Designing a minibinder against a Halobacteria ArsR/SmtB family transcription factor

The target, an ArsR/SmtB family transcription factor from Halobacteria: MTELPADEIFERHADLCQVLCNAKRQKMLYVLKDGERTVTDLAETTDIPQPTVSQHLRKMRDKGVVTKRTEGNRSYYTIRDDRLVEASMKIREVLFDTLEEEQTLGLEA

The starting design, a minibinder of 76 residues: SMRREFERRLGKYAKSPKERAFLDYVLDVVDFEDFDEEDAEDQAPYFLSYVREKGISEAIVREAIRILKELARRYN

Here is the predicted structure of the unmutated complex.
Amino acid sequence: MTELPADEIFERHADLCQVLCNAKRQKMLYVLKDGERTVTDLAETTDIPQPTVSQHLRKMRDKGVVTKRTEGNRSYYTIRDDRLVEASMKIREVLFDTLEEEQTLGLEA
Amino acid sequence: SMRREFERRLGKYAKSPKERAFLDYVLDVVDFEDFDEEDAEDQAPYFLSYVREKGISEAIVREAIRILKELARRYN
């Protein structure tokens, strides 16, 4: 018999995953894994417009995925917990394995 | 959807090619699925910067923000 955690844990888990389930946010997280960035840095690196970057950073901050520190007139964003990036990278490993299998099967005709 | 309703409502206001370009800009940079009233206020400086750079009346920015806030309350 399997005993389950409270439903609230599954609901909070799903809410966190929803923040991560966006291509633009995943692209921003990929850049942020290498260190803190400003909105301008993220926009330039990802080729996403600054207003769009700003909107998604706020969403990630509201859910505790990134943190903001202010120094003078500049705001710097960092990932609050590296395990969020590690989880995304694990999913990416599955993606690449799947793509590799599709390429190999396509060549074995 | 919020995006289509925004396009319809601001489209009635945007008469010139420059004003239409502003509408297209907003449709490009706003992610309507997660947009709330606080986002509308955060976007205003970017919209103002755009219209000032392009020589467009700032009145269309106020109208865009008003519509975005109203629709955000309805959809999100």
């Amino acid at each position: 018999m399997t005993e389950l955690p409270a439903d609230e844990i599954f609901e909070r888990h799903a809410d966190l995953c929803q923040v991560l389930c966006n291509a633009k946010r995943q692209k921003m997280l990929y850049v942020l894994k290498d260190g803190e960035r400003t909105v301008t840095d993220l926009a330039e690196t990802t080729d996403i417009p600054q207003p769009t970057v700003s909107q998604h950073l706020r969403k990630m901050r509201d859910k505790g995925v990134v943190t903001k520190r202010t120094e003078g007139n500049r705001s710097y964003y960092t990932i609050r917990d590296d395990r969020l990036v590690e989880a995304s990278m694990k999913i990416r490993e599955v993606l690449f394995d799947t793509l590799e299998e599709e390429q190999t099967l396509g060549l074995e005709a | 959807s919020m995006r289509r309703e925004f396009e319809r409502r601001l489209g009635k206001y945007a008469k010139s090619p420059k004003e239409r370009a502003f509408l297209d800009y907003v449709l490009d940079v706003v992610d309507f699925e997660d947009f709330d009233e606080e986002d509308a206020e955060d976007q205003a400086p970017y919209f103002l910067s755009y219209v000032r750079e392009k020589g467009i009346s700032e009145a269309i920015v106020r109208e865009a923000i008003r519509i975005l806030k109203e629709l955000a309350r309805r959809y999100n």

The site on the target is mostly helical and rich in positive charge. Pro49 leads into a helix presenting Gln50, Pro51, Thr52, Ser54, Gln55 and His56, then the basic Arg58, Lys59 and Arg61, with Asn22, Lys24 and Arg25 nearby. The binder meets this surface with its second and third helices and the acidic loop between them.

All structures here are computed rather than measured, as is every verdict on whether a change strengthens, weakens or maintains binding. Each step makes one or more substitutions in the best design so far, called the reference, and these are carried forward only if they improve on it.

The first step puts tryptophan in place of Glu38, valine in place of Gln43 and glutamate in place of Tyr46, all in the binder's third helix. Predicted affinity is lower. In the reference, Glu38 forms a salt bridge with target Arg58, Gln43 hydrogen-bonds to the backbone of target Pro51, and Tyr46 rests against target Gln50, Pro51 and Ser54. The variant cannot be placed reliably on the target, and no single substitution can be blamed.

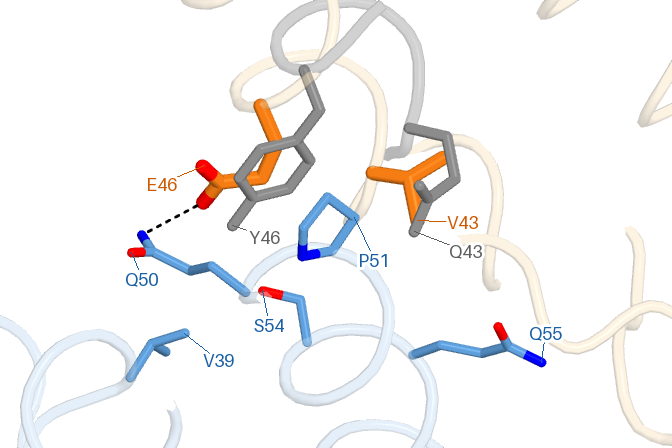
Glutamate in place of Tyr46 and valine in place of Gln43 near target Gln50, Pro51 and Ser54, with old side chains gray, new ones orange and target residues blue. Dashes in these pictures mark polar contacts in a single prediction; a bond that most other predictions lack is treated as absent in the text.

With isoleucine in place of Phe35 in the loop, plus valine in place of Ala40 and histidine in place of Tyr46 in the third helix, the design is predicted to bind more weakly. Of the original residues, only Tyr46 makes substantial contact with the target. Its loss is a plausible cause, but the new binding mode is uncertain and the other substitutions could affect the binder's own fold.

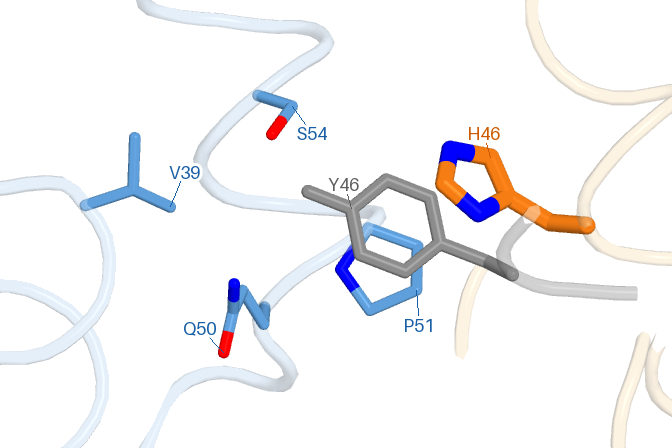
Histidine in place of Tyr46, beside target Gln50, Pro51 and Ser54.

Tyrosine in place of Val29, in the second helix, makes the design less likely to bind, by the model. Valine sits against target Pro49 and Pro51 while its backbone hydrogen-bonds to target Thr52. No dependable complex emerges with tyrosine, whose ring may be too large for so close an approach.

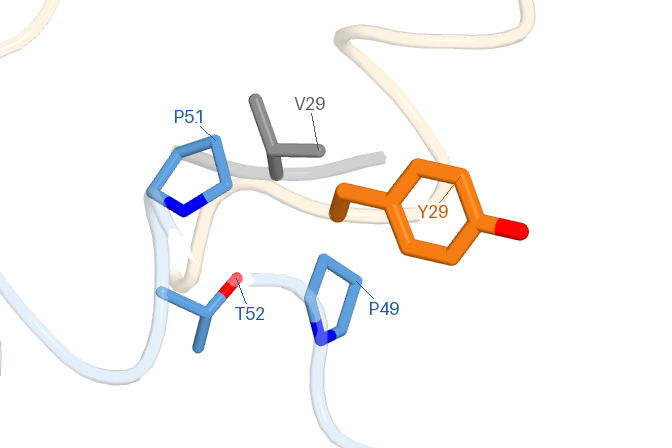
Tyrosine in place of Val29, with target Pro49, Pro51 and Thr52.

Next come leucine in place of Asp31 in the loop and glutamate in place of Asp39 in the third helix, and predicted affinity is much lower. Asp31 hydrogen-bonds to target His56 and, through its backbone, to Gln55, while Asp39 pairs with target Arg58 and Lys59. Leucine has no polar group to offer the histidine, which may be the larger cost, though the variant gives no trustworthy structure to check this against.

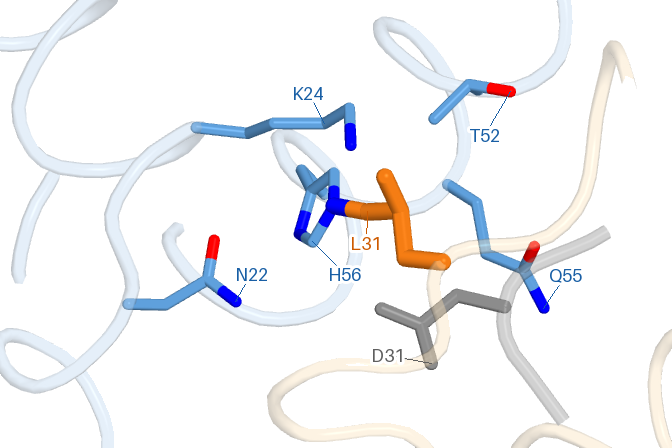
Leucine in place of Asp31, among target Lys24, Thr52, Gln55 and His56.

Arginine in place of Glu38 is predicted to be tolerated, with no clear gain, so the reference stands. The salt bridge to target Arg58 gives way to a close meeting of like charges, but the new arginine still leans on that residue and finds a partner in target Asp62. Binder Asp34 and Asp39 also gain contact with target Gln55. These gains appear to offset the repulsion.

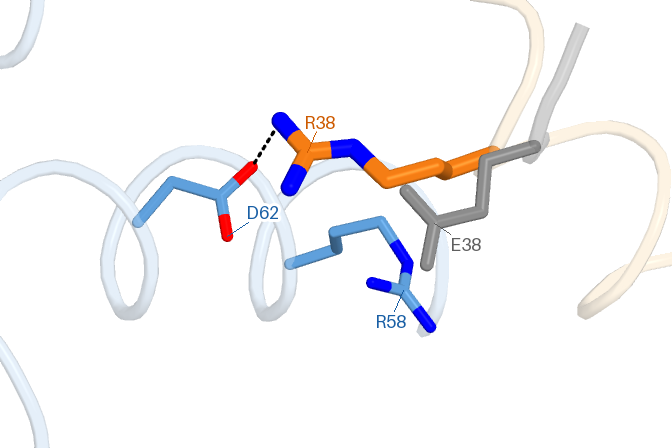
Arginine in place of Glu38, with target Arg58 and Asp62.

Glutamine in place of Tyr46, tried alone, lowers predicted affinity. Where the tyrosine covers target Gln50, Pro51 and Ser54, glutamine reaches only Pro51. Aromatic rings pack well against proline, and a slim, flexible amide probably covers this patch less effectively.

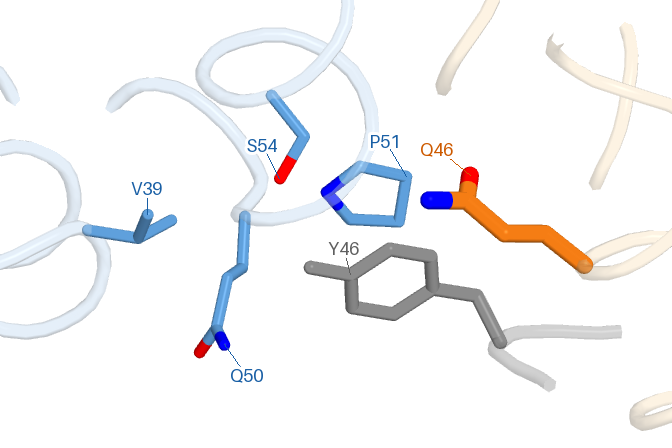
Glutamine in place of Tyr46, near target Gln50, Pro51 and Ser54.

A step combining glutamate in place of Asp28 in the second helix, threonine in place of Phe35 and phenylalanine in place of Tyr46 is predicted to be damaging. Asp28 only grazes target Thr52, Phe35 is similarly peripheral, and position 46 keeps its ring. The old contacts do not explain the loss, and the new ones cannot be determined.

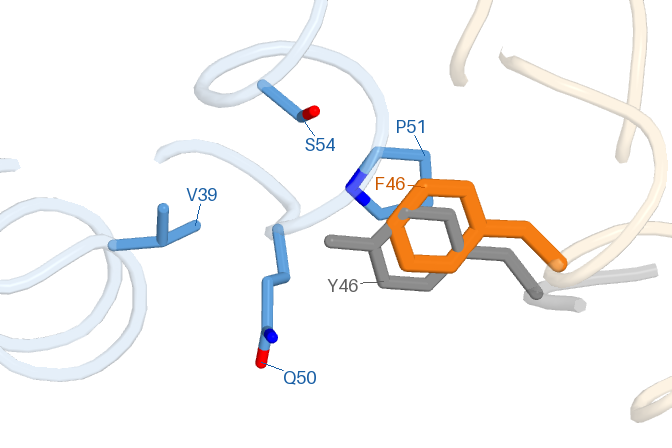
Phenylalanine in place of Tyr46, with target Val39, Gln50, Pro51 and Ser54.

When leucine in place of Phe35 accompanies glutamine in place of Tyr46, the design is much less likely to bind, by the model. It finds no well-defined position on the target. The drop exceeds that for glutamine alone, suggesting that residue 35 matters despite its slight contact, perhaps by shaping the loop.

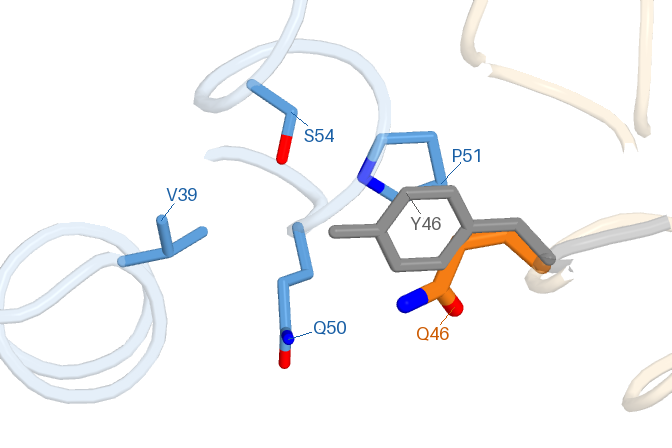
Glutamine in place of Tyr46, shown with target Val39, Gln50, Pro51 and Ser54.

With only glutamate in place of Phe35, the design is predicted to bind more weakly. Phenylalanine just brushes target Gln55 and Lys59, and the variant's placement is uncertain. An acid might seem suited to this basic site, but it joins binder Asp34, Asp36 and Asp39, and the crowded charge may unsettle the loop.

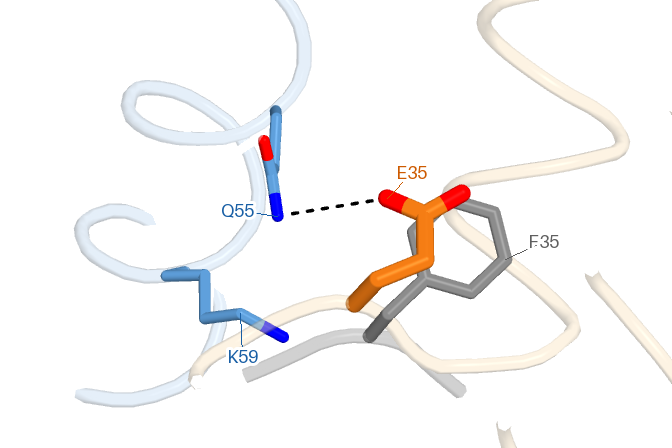
Glutamate in place of Phe35, near target Gln55 and Lys59.

Glutamate in place of Tyr25, in the second helix, leaves predicted affinity about the same and is not kept. Tyrosine hardly reaches target Pro51, and glutamate makes no lasting contact. Elsewhere, gains and losses seem to cancel: binder Asp31 picks up a salt bridge to target Lys24, for example, while binder Gln43 stops packing against target Pro51.

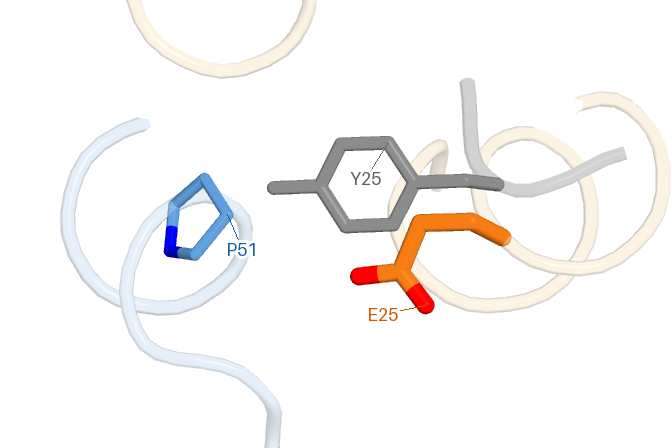
Glutamate in place of Tyr25, with target Pro51.

Serine in place of Phe35 together with glutamine in place of Asp39 is predicted to be neutral, and the starting design remains the reference. Serine only skims target Gln55, while the new glutamine lies against it and forgoes the salt bridges to target Arg58 and Lys59. New loop contacts may compensate, from Asp31 to target Lys24 and from Asp34 to target Gln55 and His56. In this pairing, at least, position 35 needs no ring.

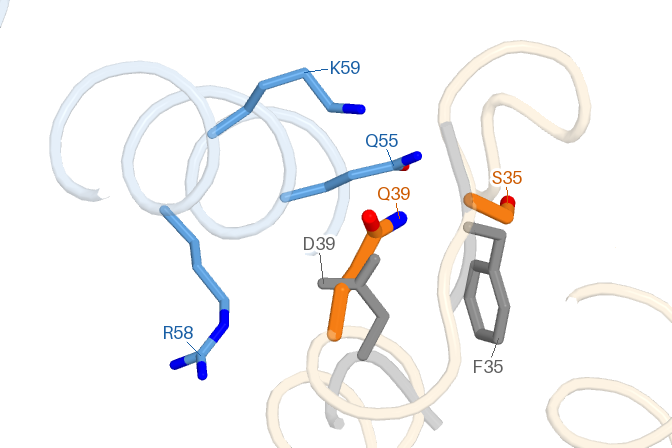
Glutamine in place of Asp39 and serine in place of Phe35, with target Gln55, Arg58 and Lys59.

The next step puts glutamate in place of Asp42 and threonine in place of Gln43, both in the third helix. Predicted affinity is higher, and this design becomes the reference. Aspartate forms a salt bridge with target Arg58, whereas the longer glutamate lies along Arg58 and Ser54 and hydrogen-bonds to the serine. Threonine gives up the hydrogen bond to target Pro51 and scarcely meets it. Binder Asp31 also pairs with target Lys24, and binder Asp39 settles against target Gln55. Glutamate's reach is a plausible source of the gain, though neither substitution is tested alone.

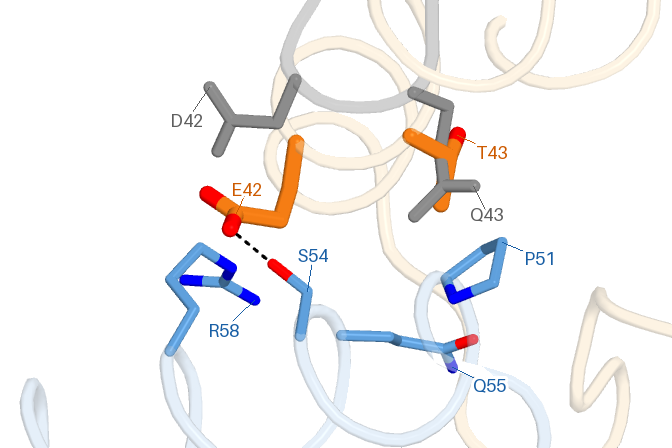
Glutamate in place of Asp42 and threonine in place of Gln43, with target Pro51, Ser54 and Arg58.

With serine in place of Val29, tyrosine in place of Phe35 and glutamate in place of the loop's Asp36, the design is predicted to bind more tightly, and all three are carried forward. Serine lets go of target Pro49 but keeps Pro51 and adds a backbone-to-backbone hydrogen bond with Thr52, possibly because a small side chain lets the chains draw closer. Tyr35 preserves packing against target Gln55, and Glu36 preserves the salt bridges to target Arg58 and Lys59. Among other shifts, binder Thr43 now rests on target Pro51, and binder Glu38 loses its salt bridge. The credit belongs to the set.

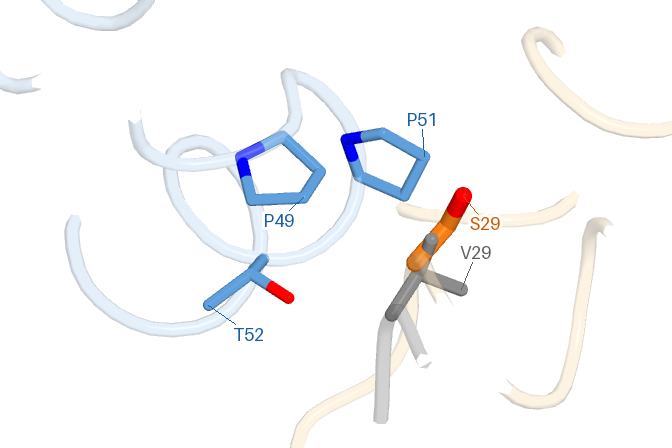
Serine in place of Val29, beside target Pro49, Pro51 and Thr52.

Isoleucine in place of Tyr25 with histidine in place of Ser29 is predicted to be very damaging. Isoleucine stays clear of the target, while histidine keeps the backbone bonds to target Thr52 and also reaches Pro49. These local contacts do not explain the drop. Farther off, target Ser54 switches its hydrogen bond from binder Glu42 to Tyr46, hinting that the binder sits differently.

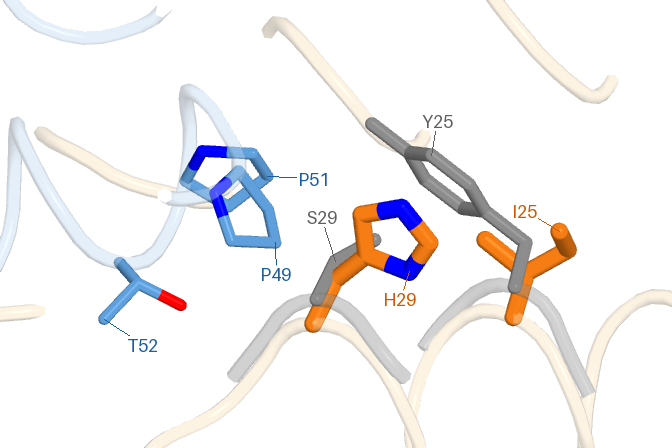
Histidine in place of Ser29 and isoleucine in place of Tyr25, with target Pro49, Pro51 and Thr52.

Glutamine in place of Asp34, in the loop, is predicted to be advantageous and joins the reference. Aspartate has a salt bridge to target Arg25, a hydrogen bond to Asn22 and a backbone hydrogen bond to Lys59. Glutamine trades these for a hydrogen bond to Arg25 and still lies against target His56. The contacts alone do not account for the gain; removing a charge may ease repulsion within the acidic loop.

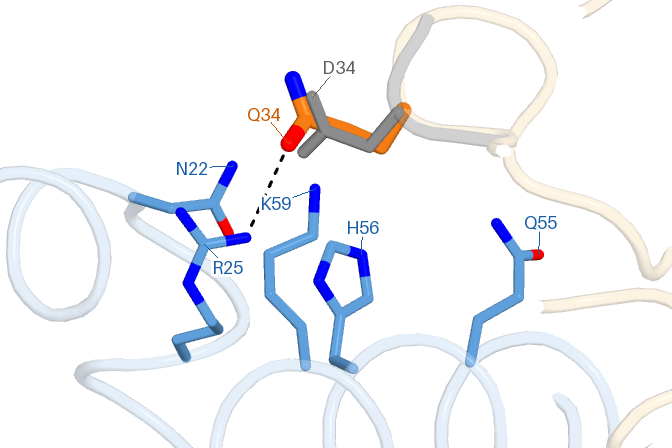
Glutamine in place of Asp34, among target Asn22, Arg25, His56 and Lys59.

Proline in place of both Glu36 and Glu42 makes the design much less likely to bind, by the model. In the reference, Glu36 pairs with target Arg58 and Lys59, while Glu42 hydrogen-bonds to target Ser54 and forms a salt bridge with Arg61. The variant settles into no reliable complex. Proline can supply none of these polar contacts, and at position 42 it probably also distorts the third helix.

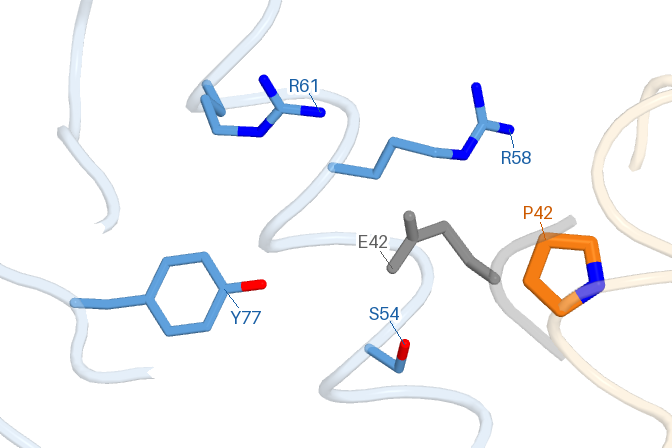
Proline in place of Glu42, with target Ser54, Arg58, Arg61 and Tyr77.

With leucine in place of Ser29, predicted affinity is much lower. Leucine touches target Pro49 as well as Pro51 but loses the backbone-to-backbone bond with Thr52. Hydrogen bonds from binder Asp31 to target Thr52 and from binder Glu42 to target Ser54 also go, as does the packing of binder Thr43. Bulk here seems to displace the binder, outweighing any benefit from extra hydrophobic contact.

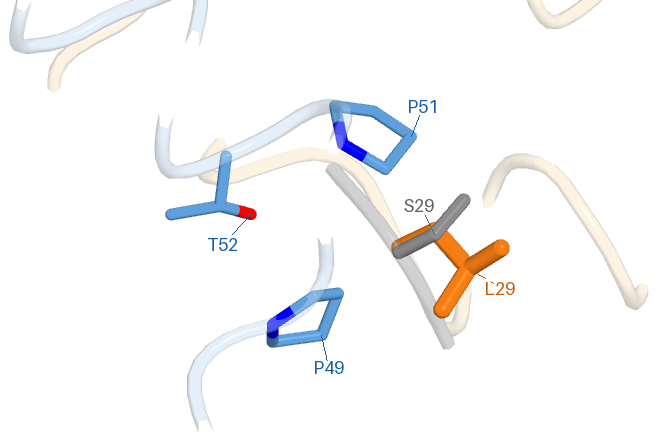
Leucine in place of Ser29, beside target Pro49, Pro51 and Thr52.

A step pairing leucine in place of Glu36 with serine in place of Thr43 is predicted to be very damaging. Leucine only grazes target Arg58 and Lys59, where glutamate forms salt bridges, and serine loses threonine's hold on target Pro51. Binder Asp31 also gives up its hydrogen bond to target Thr52, and binder Glu42 its salt bridge to target Arg61. Both substitutions remove contacts, so either could be responsible.

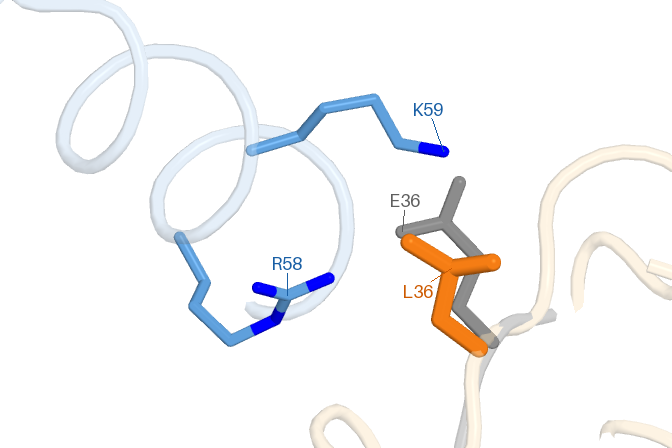
Leucine in place of Glu36, near target Arg58 and Lys59.

With asparagine in place of Ser29, threonine in place of Asp39 and leucine in place of Tyr46, the design is predicted to bind far more weakly. Asparagine keeps serine's contacts and adds target Pro49, threonine lies against target Gln55 and Arg58 without a salt bridge, and leucine falls short of target Ser54. Target Arg58 leaves binder Glu36 for Glu41 and Glu42, and Glu42 again loses its hydrogen bond to target Ser54. The interface appears to shift, but the loss cannot be assigned to one substitution.

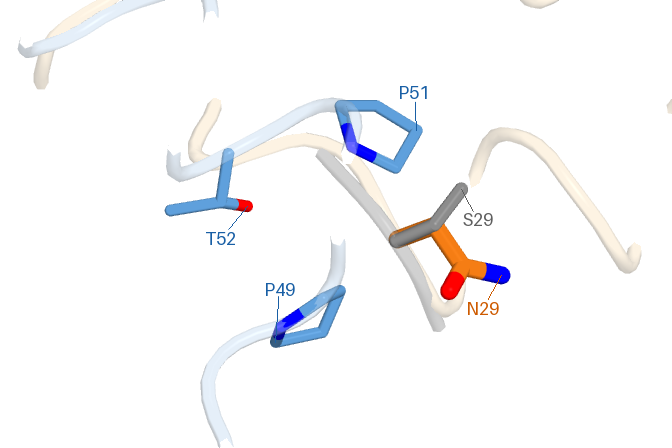
Asparagine in place of Ser29, with target Pro49, Pro51 and Thr52.

The best design overall carries Ser29, Gln34, Tyr35, Glu36, Glu42 and Thr43. It is predicted to bind far more tightly than the starting design, and its interface is modelled with confidence. Its sequence: SMRREFERRLGKYAKSPKERAFLDYVLDSVDFEQYEEEDAEETAPYFLSYVREKGISEAIVREAIRILKELARRYN

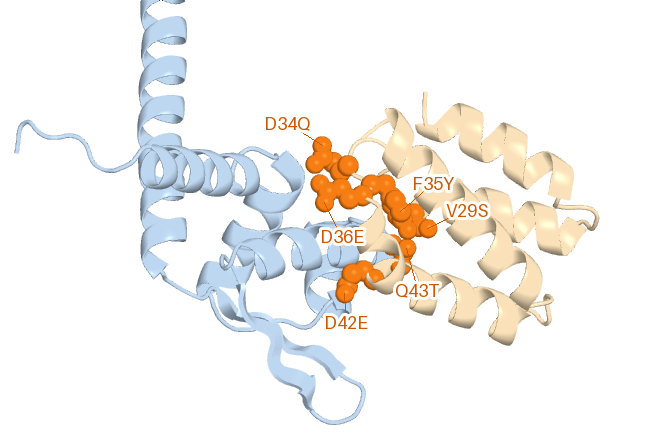
The whole final complex, with the target pale blue, the binder pale orange and the side chains that differ from the start as orange spheres.

Against this target, the predictions favor a close fit around target Pro51 and Thr52, together with well-placed acids facing the basic residues. Binder position 29 does best as a small serine whose backbone bonds to target Thr52. Thr43 rests on target Pro51, and tyrosine is preferred at 46, covering target Gln50, Pro51 and Ser54. Among the acids, Asp31 engages target Lys24 and His56, Glu36 pairs with target Arg58 and Lys59, Asp39 meets target Gln55 and Arg58, and the long Glu42 spans target Ser54, Arg58 and Arg61. Neutral glutamine is favored over aspartate at 34, even opposite target Arg25, and Tyr35 lies against target Gln55. In the starting design, positions 25 and 38 each tolerate a change of charge. The predictions argue against bulk at 29, a further acid at 35 and replacing Tyr46. On the weaker evidence of combined substitutions, they also disfavor leucine at 31 or 36 and proline at 36 or 42.